# Redesigning a minibinder against shikimate kinase, substitution by substitution

The target is shikimate kinase from Alphaproteobacteria, shown here as a sequence that may be one domain of it: MGDDSGAQAASQVLGRRHLVLVGLMGAGKSAIGRRLADLLGRPFADSDTVVEAEAGQTISDIFARDGEDAFRHMEEAVLKRLLGGAPAVIATGGGAFLRPANRVHIKRSGLSVWLRAELDVLVGRLRRPATRPLLAGDSTRNALTTLMEKRYPVYAKADVVVVSEDVAHAVTVRRTLAAIAAVTA

The binder is a 66-residue minibinder, and its starting sequence is: MPEERFRKHLPVTEKVLKIILELYPGLTPEQRAIVDRMVERSVKSDAFSVIESMMELQLRDLLGED

Every structure and every effect on binding described here was predicted by computer; nothing was measured in a lab.

## Round 1: K15H + I34W

Engagement of the target by the K15H + I34W variant was predicted to wane sharply. In the starting design, K15 on binder helix 2 forms a salt bridge with the target's E149, and I34 on helix 3 rests against the target's S60. With both substitutions in place, the model found no trustworthy way to dock the binder, so there are no new contacts to read. One likely factor is charge: histidine is mostly neutral at physiological pH, so it is a weaker partner for E149 than lysine. Tryptophan is also far bulkier than isoleucine, and the round can't say which change mattered more. The starting design remained the current lead.

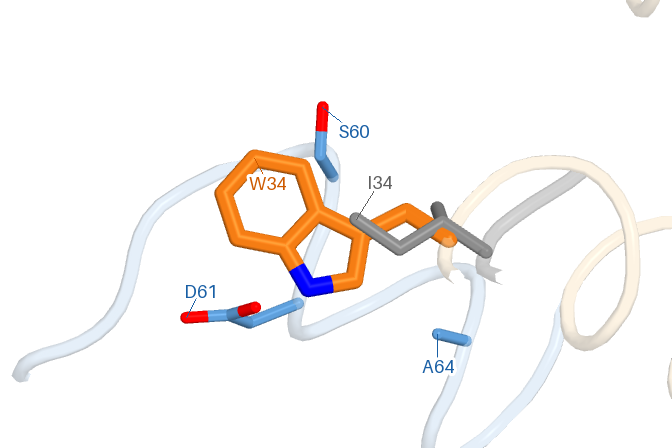
Close-up of I34W near the target's S60, D61 and A64, with the old side chain in gray, the new one in orange and the target's residues in blue. The close-ups each come from a single predicted structure, whose polar contacts are dashed; the text counts only contacts that most of the models share.

## Round 2: R41I + V50W

The binder was altered by R41I + V50W, and its grip on the target was predicted to loosen greatly. R41, on helix 3, uses its side chain to hydrogen-bond to the backbone of the target's R65, and also lies against that residue. V50, on helix 4, makes only slight contact with the target's F63. The variant's docking came out too uncertain to show what replaced these contacts. Isoleucine has no polar group with which to replace arginine's hydrogen bond, which may be part of the problem, though the much larger tryptophan arrived at the same time. The lead did not change.

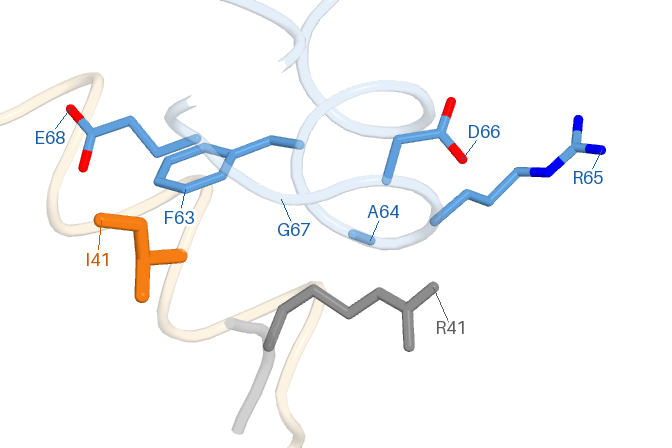
Close-up of R41I, with the variant laid onto the earlier design's pose, near the target's F63, A64, R65, D66, G67 and E68.

## Round 3: I19Y + L57F

After I19Y + L57F, the predicted affinity for the target was much lower. I19 sits on helix 2 and nestles against the target's N142, A143 and T146. L57, on helix 4, covers the target's S60. Both are medium-sized greasy side chains, and both were exchanged for larger aromatic ones. The model could not place the altered binder reliably. A reasonable guess is that there was too little room for the added bulk, but the two positions were not tested apart. The starting design was kept.

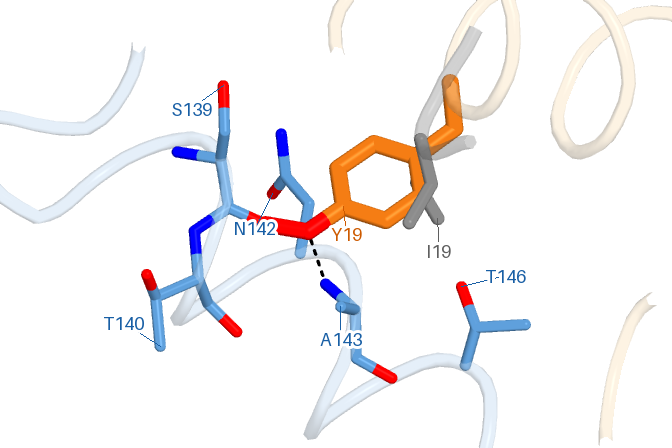
Close-up of I19Y near the target's S139, T140, N142, A143 and T146.

## Round 4: R37L + F48K

R37L + F48K on the target: a probable impairment, and a large one by prediction. R37, on helix 3, lies along the target's A64. F48, on helix 4, spreads its aromatic ring over the target's T146, L147 and K150. No dependable complex was predicted for the variant. The lysine at 48 probably hurt, since it brings a positive charge to a spot beside the target's own K150 and gives up the aromatic ring. What R37L contributed remains open. The lead stayed where it was.

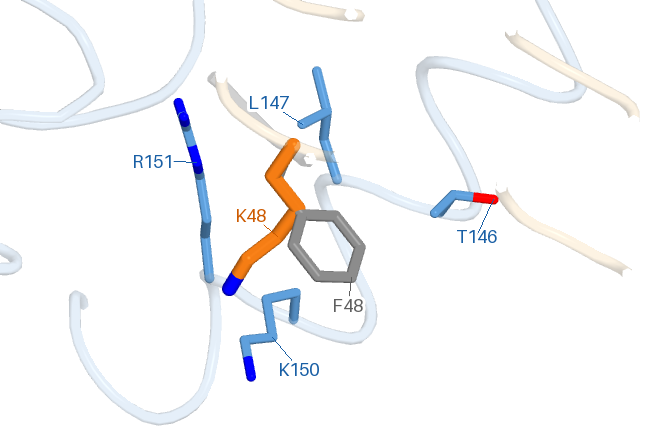
Close-up of F48K, with the variant laid onto the earlier design's pose, near the target's T146, L147, K150 and R151.

## Round 5: E52D + L62A

The E52D + L62A variant was scored against the current lead, and its predicted binding was judged much worse. E52, on helix 4, forms a salt bridge with the target's R151. L62, in the loop after that helix, sits against the target's P129 and R132. Aspartate keeps the negative charge of glutamate on a shorter side chain, while alanine keeps little of leucine's greasy surface. Both changes shrink a side chain that was in use, which may be why the predicted complex lost its definition. The effects can't be separated, and the substitutions were dropped.

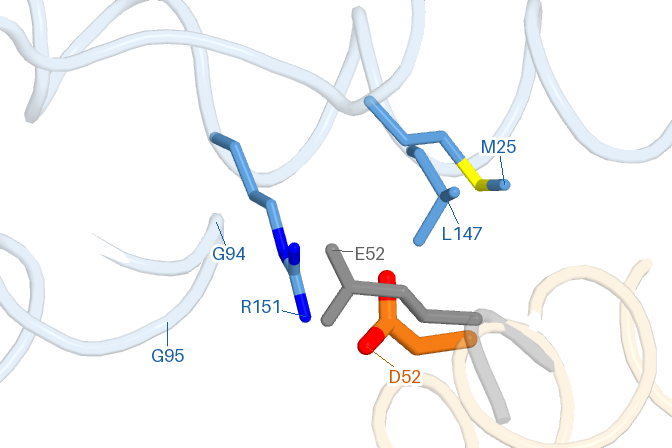
Close-up of E52D, with the variant laid onto the earlier design's pose, near the target's M25, G94, G95, L147 and R151.

## Round 6: R37E + D61R

The outcome of R37E + D61R was a large predicted loss of binding to the target. Both substitutions reverse a charge. R37 touches the target's A64 from helix 3, while D61, near the end of helix 4, forms a salt bridge with the target's R132. Once D61 becomes arginine, two positive charges face each other where opposite charges had paired, and this repulsion is a likely contributor. The model offered no convincing pose, so the share owed to R37E is unknown. The starting design was still the lead.

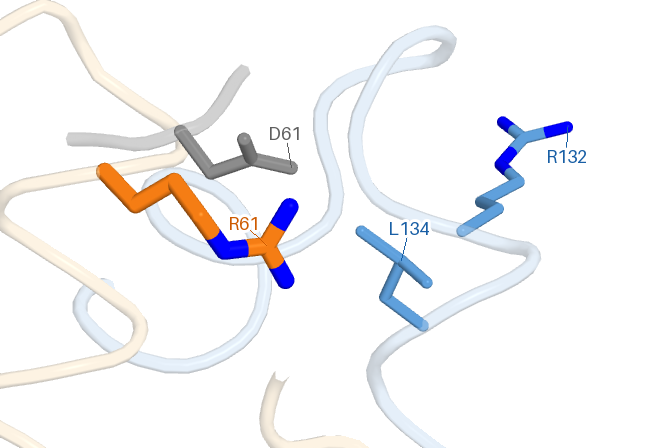
Close-up of D61R near the target's R132 and L134.

## Round 7: S53I + L63R

Engagement of the target by the S53I + L63R variant was predicted to intensify. S53, on helix 4, had only brushed the target's F63; as isoleucine, it packs against both F63 and S60. L63, in the loop near the binder's end, had no steady contact, and its arginine replacement comes near the target's R128, a pairing of like charges. Two contacts disappeared elsewhere: M38 with the target's S60, and L62 with its P129. The added greasy surface at 53 is the likelier source of the gain, although the pair was only tested together. Both substitutions were carried forward in the new lead.

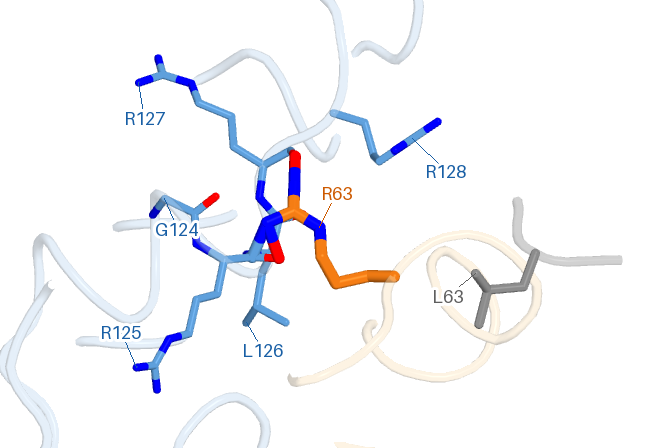
Close-up of L63R, with the old binder laid onto the new pose, near the target's G124, R125, L126, R127 and R128.

## Round 8: L57S + D66L

The binder was altered by L57S + D66L, and its hold on the target was predicted to become far weaker. L57 packs on the target's S60 from helix 4. D66, the binder's last residue, has no steady contact with the target. The model could not settle on a pose for the variant. Serine is smaller and more polar than leucine, so lost greasy cover at 57 is a plausible cause, but D66L came along with it. The lead from round 7 stood.

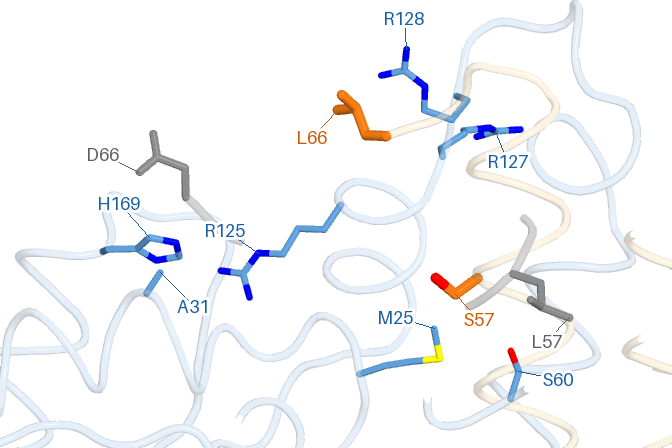
Close-up of L57S and D66L, with the variant laid onto the earlier design's pose, near the target's M25, A31, S60, R125, R127, R128 and H169.

## Round 9: D46N + F48E

After D46N + F48E, the predicted affinity for the target was lower. This time the pose held, so the contacts can be compared. D46, in the loop before helix 4, hydrogen-bonds to the target's E68 through its backbone, and N46 does the same. At 48, glutamate gained a salt bridge with the target's K150 and still touched L147 and K150, but lost T146. The hydrogen bond from the binder's E22 to the target's N142 also vanished. It seems the new charge pair did not make up for the missing aromatic ring. Neither substitution was kept.

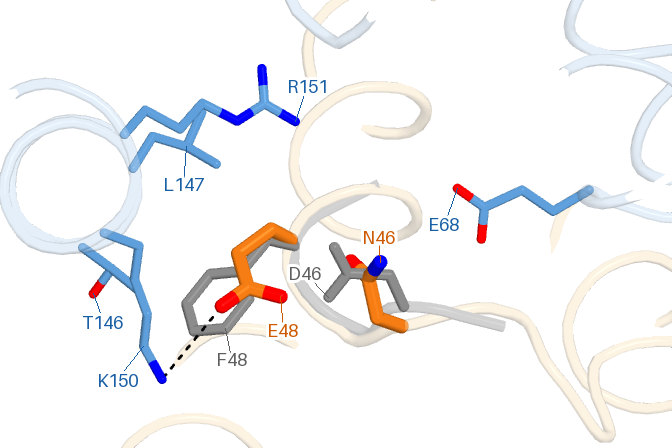
Close-up of F48E and D46N near the target's E68, T146, L147, K150 and R151.

## Round 10: S49T + R63E

S49T + R63E on the target: a probable wash, by prediction. S49, on helix 4, packs on the target's F63 and hydrogen-bonds to its E68 and R72. Threonine kept all of that and also packed on E68, which makes sense because it retains the hydroxyl group. E63 removed the like-charge approach to the target's R128 but found no steady contact of its own. Meanwhile, E22 lost its hydrogen bond to N142, M38 its contact with A64, and I53 its contact with S60. The lead was left unchanged.

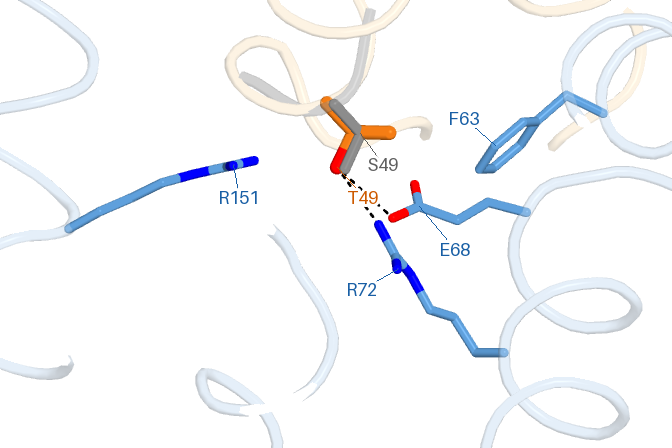
Close-up of S49T near the target's F63, E68, R72 and R151.

## Round 11: R41K + S45M + F48Y

The R41K + S45M + F48Y variant was scored against the current lead, and its predicted binding was judged better. K41 gave up the hydrogen bonds R41 had made to the backbone of the target's A64 and R65, but packed on R65 and D66. In the loop, S45 had only grazed the target's E68, whereas M45 packs on both E68 and F63. Y48 kept the contacts of F48 with T146, L147 and K150. Elsewhere, the side chain of S42 gained a hydrogen bond to the backbone of E68, R60 reached T58, and D46 moved close to the like-charged E68. Methionine's extra greasy surface beside F63 may have helped, but no single substitution can claim the gain. All three joined the lead.

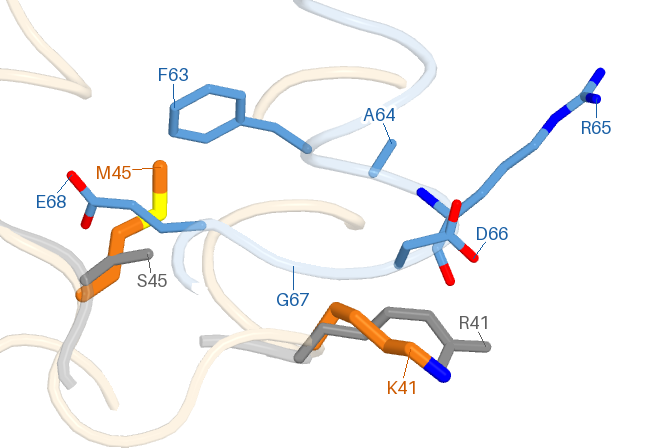
Close-up of R41K and S45M near the target's F63, A64, R65, D66, G67 and E68.

## Round 12: P25A + I34K + M38A

The outcome of P25A + I34K + M38A was no real change in predicted binding to the target. P25, on helix 2, had no steady contact, and A25 only skims the target's L134. K34 exchanged isoleucine's contact with S60 for a salt bridge with the target's D61. A38 still touched F63 but no longer A64. I19 regained T146, while K41 lost D66, I51 lost A143 and I53 lost S60. The new charge pair may simply have been offset by these losses. The round 11 design remained the lead.

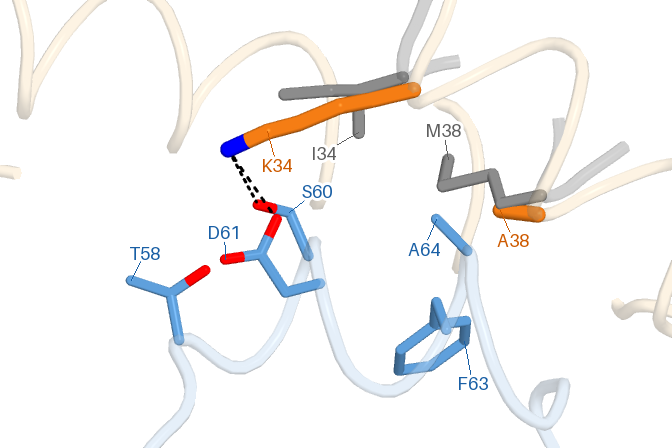
Close-up of I34K and M38A near the target's T58, S60, D61, F63 and A64.

## Round 13: K41F + M55I

Engagement of the target by the K41F + M55I variant was predicted to wane severely. K41 lies against the target's R65 and D66. M55, on helix 4, reaches the target's M25, A143 and L144. No reliable pose came back. Phenylalanine lacks the positive charge that both arginine and lysine had supplied at 41, which may matter here. M55I replaces a long, flexible side chain with a branched one, and its share can't be isolated. The lead was retained.

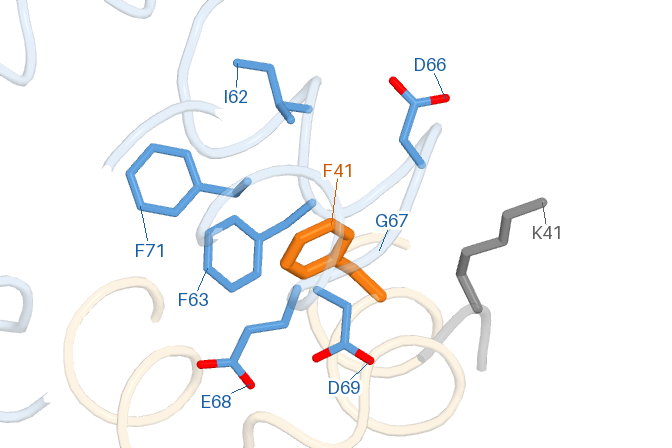
Close-up of K41F, with the variant laid onto the earlier design's pose, near the target's I62, F63, D66, G67, E68, D69 and F71.

## Round 14: E22I + M45S + R60M

The binder was altered by E22I + M45S + R60M, and its grip on the target was predicted to loosen. I22 lost the hydrogen bond to the target's N142 and packed on S139 instead. S45, a return to the starting residue, slipped back to a faint touch on E68 and lost F63. M60 no longer reached T58. L23 also lost S139, and K41 lost D66. The shrunken greasy contact at 45 is a probable contributor among several changes. None of the three was adopted.

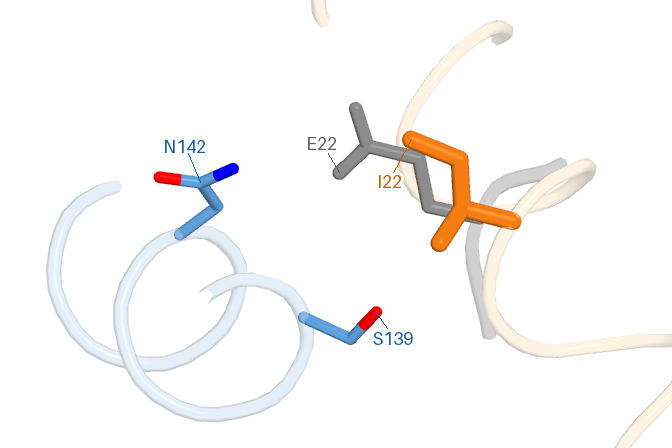
Close-up of E22I near the target's S139 and N142.

## Round 15: M38A + S49T

After M38A + S49T, the predicted affinity for the target was higher. Both substitutions had appeared before, in separate combinations that came out level. A38 kept its contact with the target's F63 and lost A64. T49 kept everything S49 had: packing on F63 and hydrogen bonds to E68 and R72. K41 lost D66 and I53 lost S60. The listed contacts therefore don't explain the improvement. Both substitutions entered the lead.

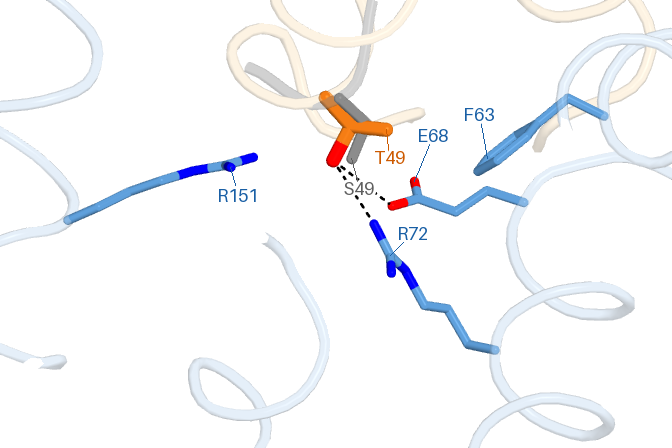
Close-up of S49T near the target's F63, E68, R72 and R151.

## The final design

The round 15 design is the overall best, with a large predicted improvement over the start. It carries M38A, R41K, S45M, F48Y, S49T, S53I and L63R: MPEERFRKHLPVTEKVLKIILELYPGLTPEQRAIVDRAVEKSVKMDAYTVIEIMMELQLRDLRGED

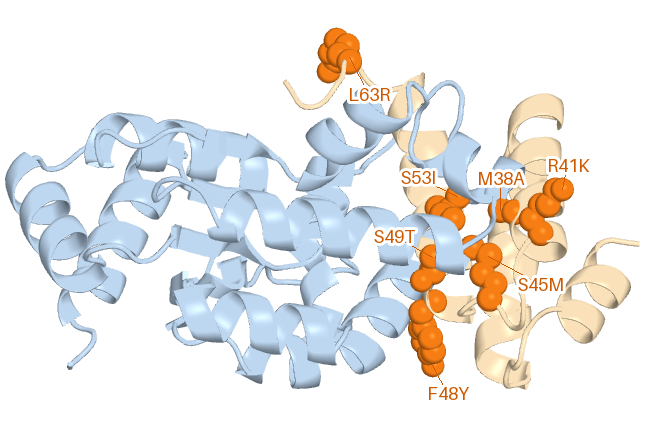
The whole final complex, with the target in pale blue, the binder in pale orange and the side chains that differ from the start as orange spheres.

## What this target wants from a binder

The predictions favor a greasy patch around the target's F63 and S60, served by binder positions 45, 53 and 57. Methionine at 45 and isoleucine at 53 appeared in improved designs, and leucine at 57 outlasted both a larger and a smaller replacement, though always in paired tests. Position 38 also touches F63, and there a small alanine was enough.

Position 48 favors an aromatic side chain over T146, L147 and K150. Phenylalanine and tyrosine both kept those contacts, while variants with lysine or glutamate fared worse. Position 49 suits a small side chain with a hydroxyl, serine or threonine, facing E68 and R72. Position 41 appears to want a positive charge, since both variants with a greasy residue there lost their predicted pose.

Around the edge, charges should complement the target: K15 with E149, E52 with R151, and D61 with R132. Variants that weakened or reversed these pairs did badly, always with a second substitution present. Position 34 is more open, tolerating isoleucine or lysine, while its one tryptophan variant failed to dock.

What the predictions advise against is extra bulk at 19 and 57, a positive charge beside K150, and trading greasy contact for a lone salt bridge at 48. The arginine at 63 deserves less confidence: it came along with a gain, but it has no clear favorable contact, and changing it to glutamate alongside S49T made no real difference.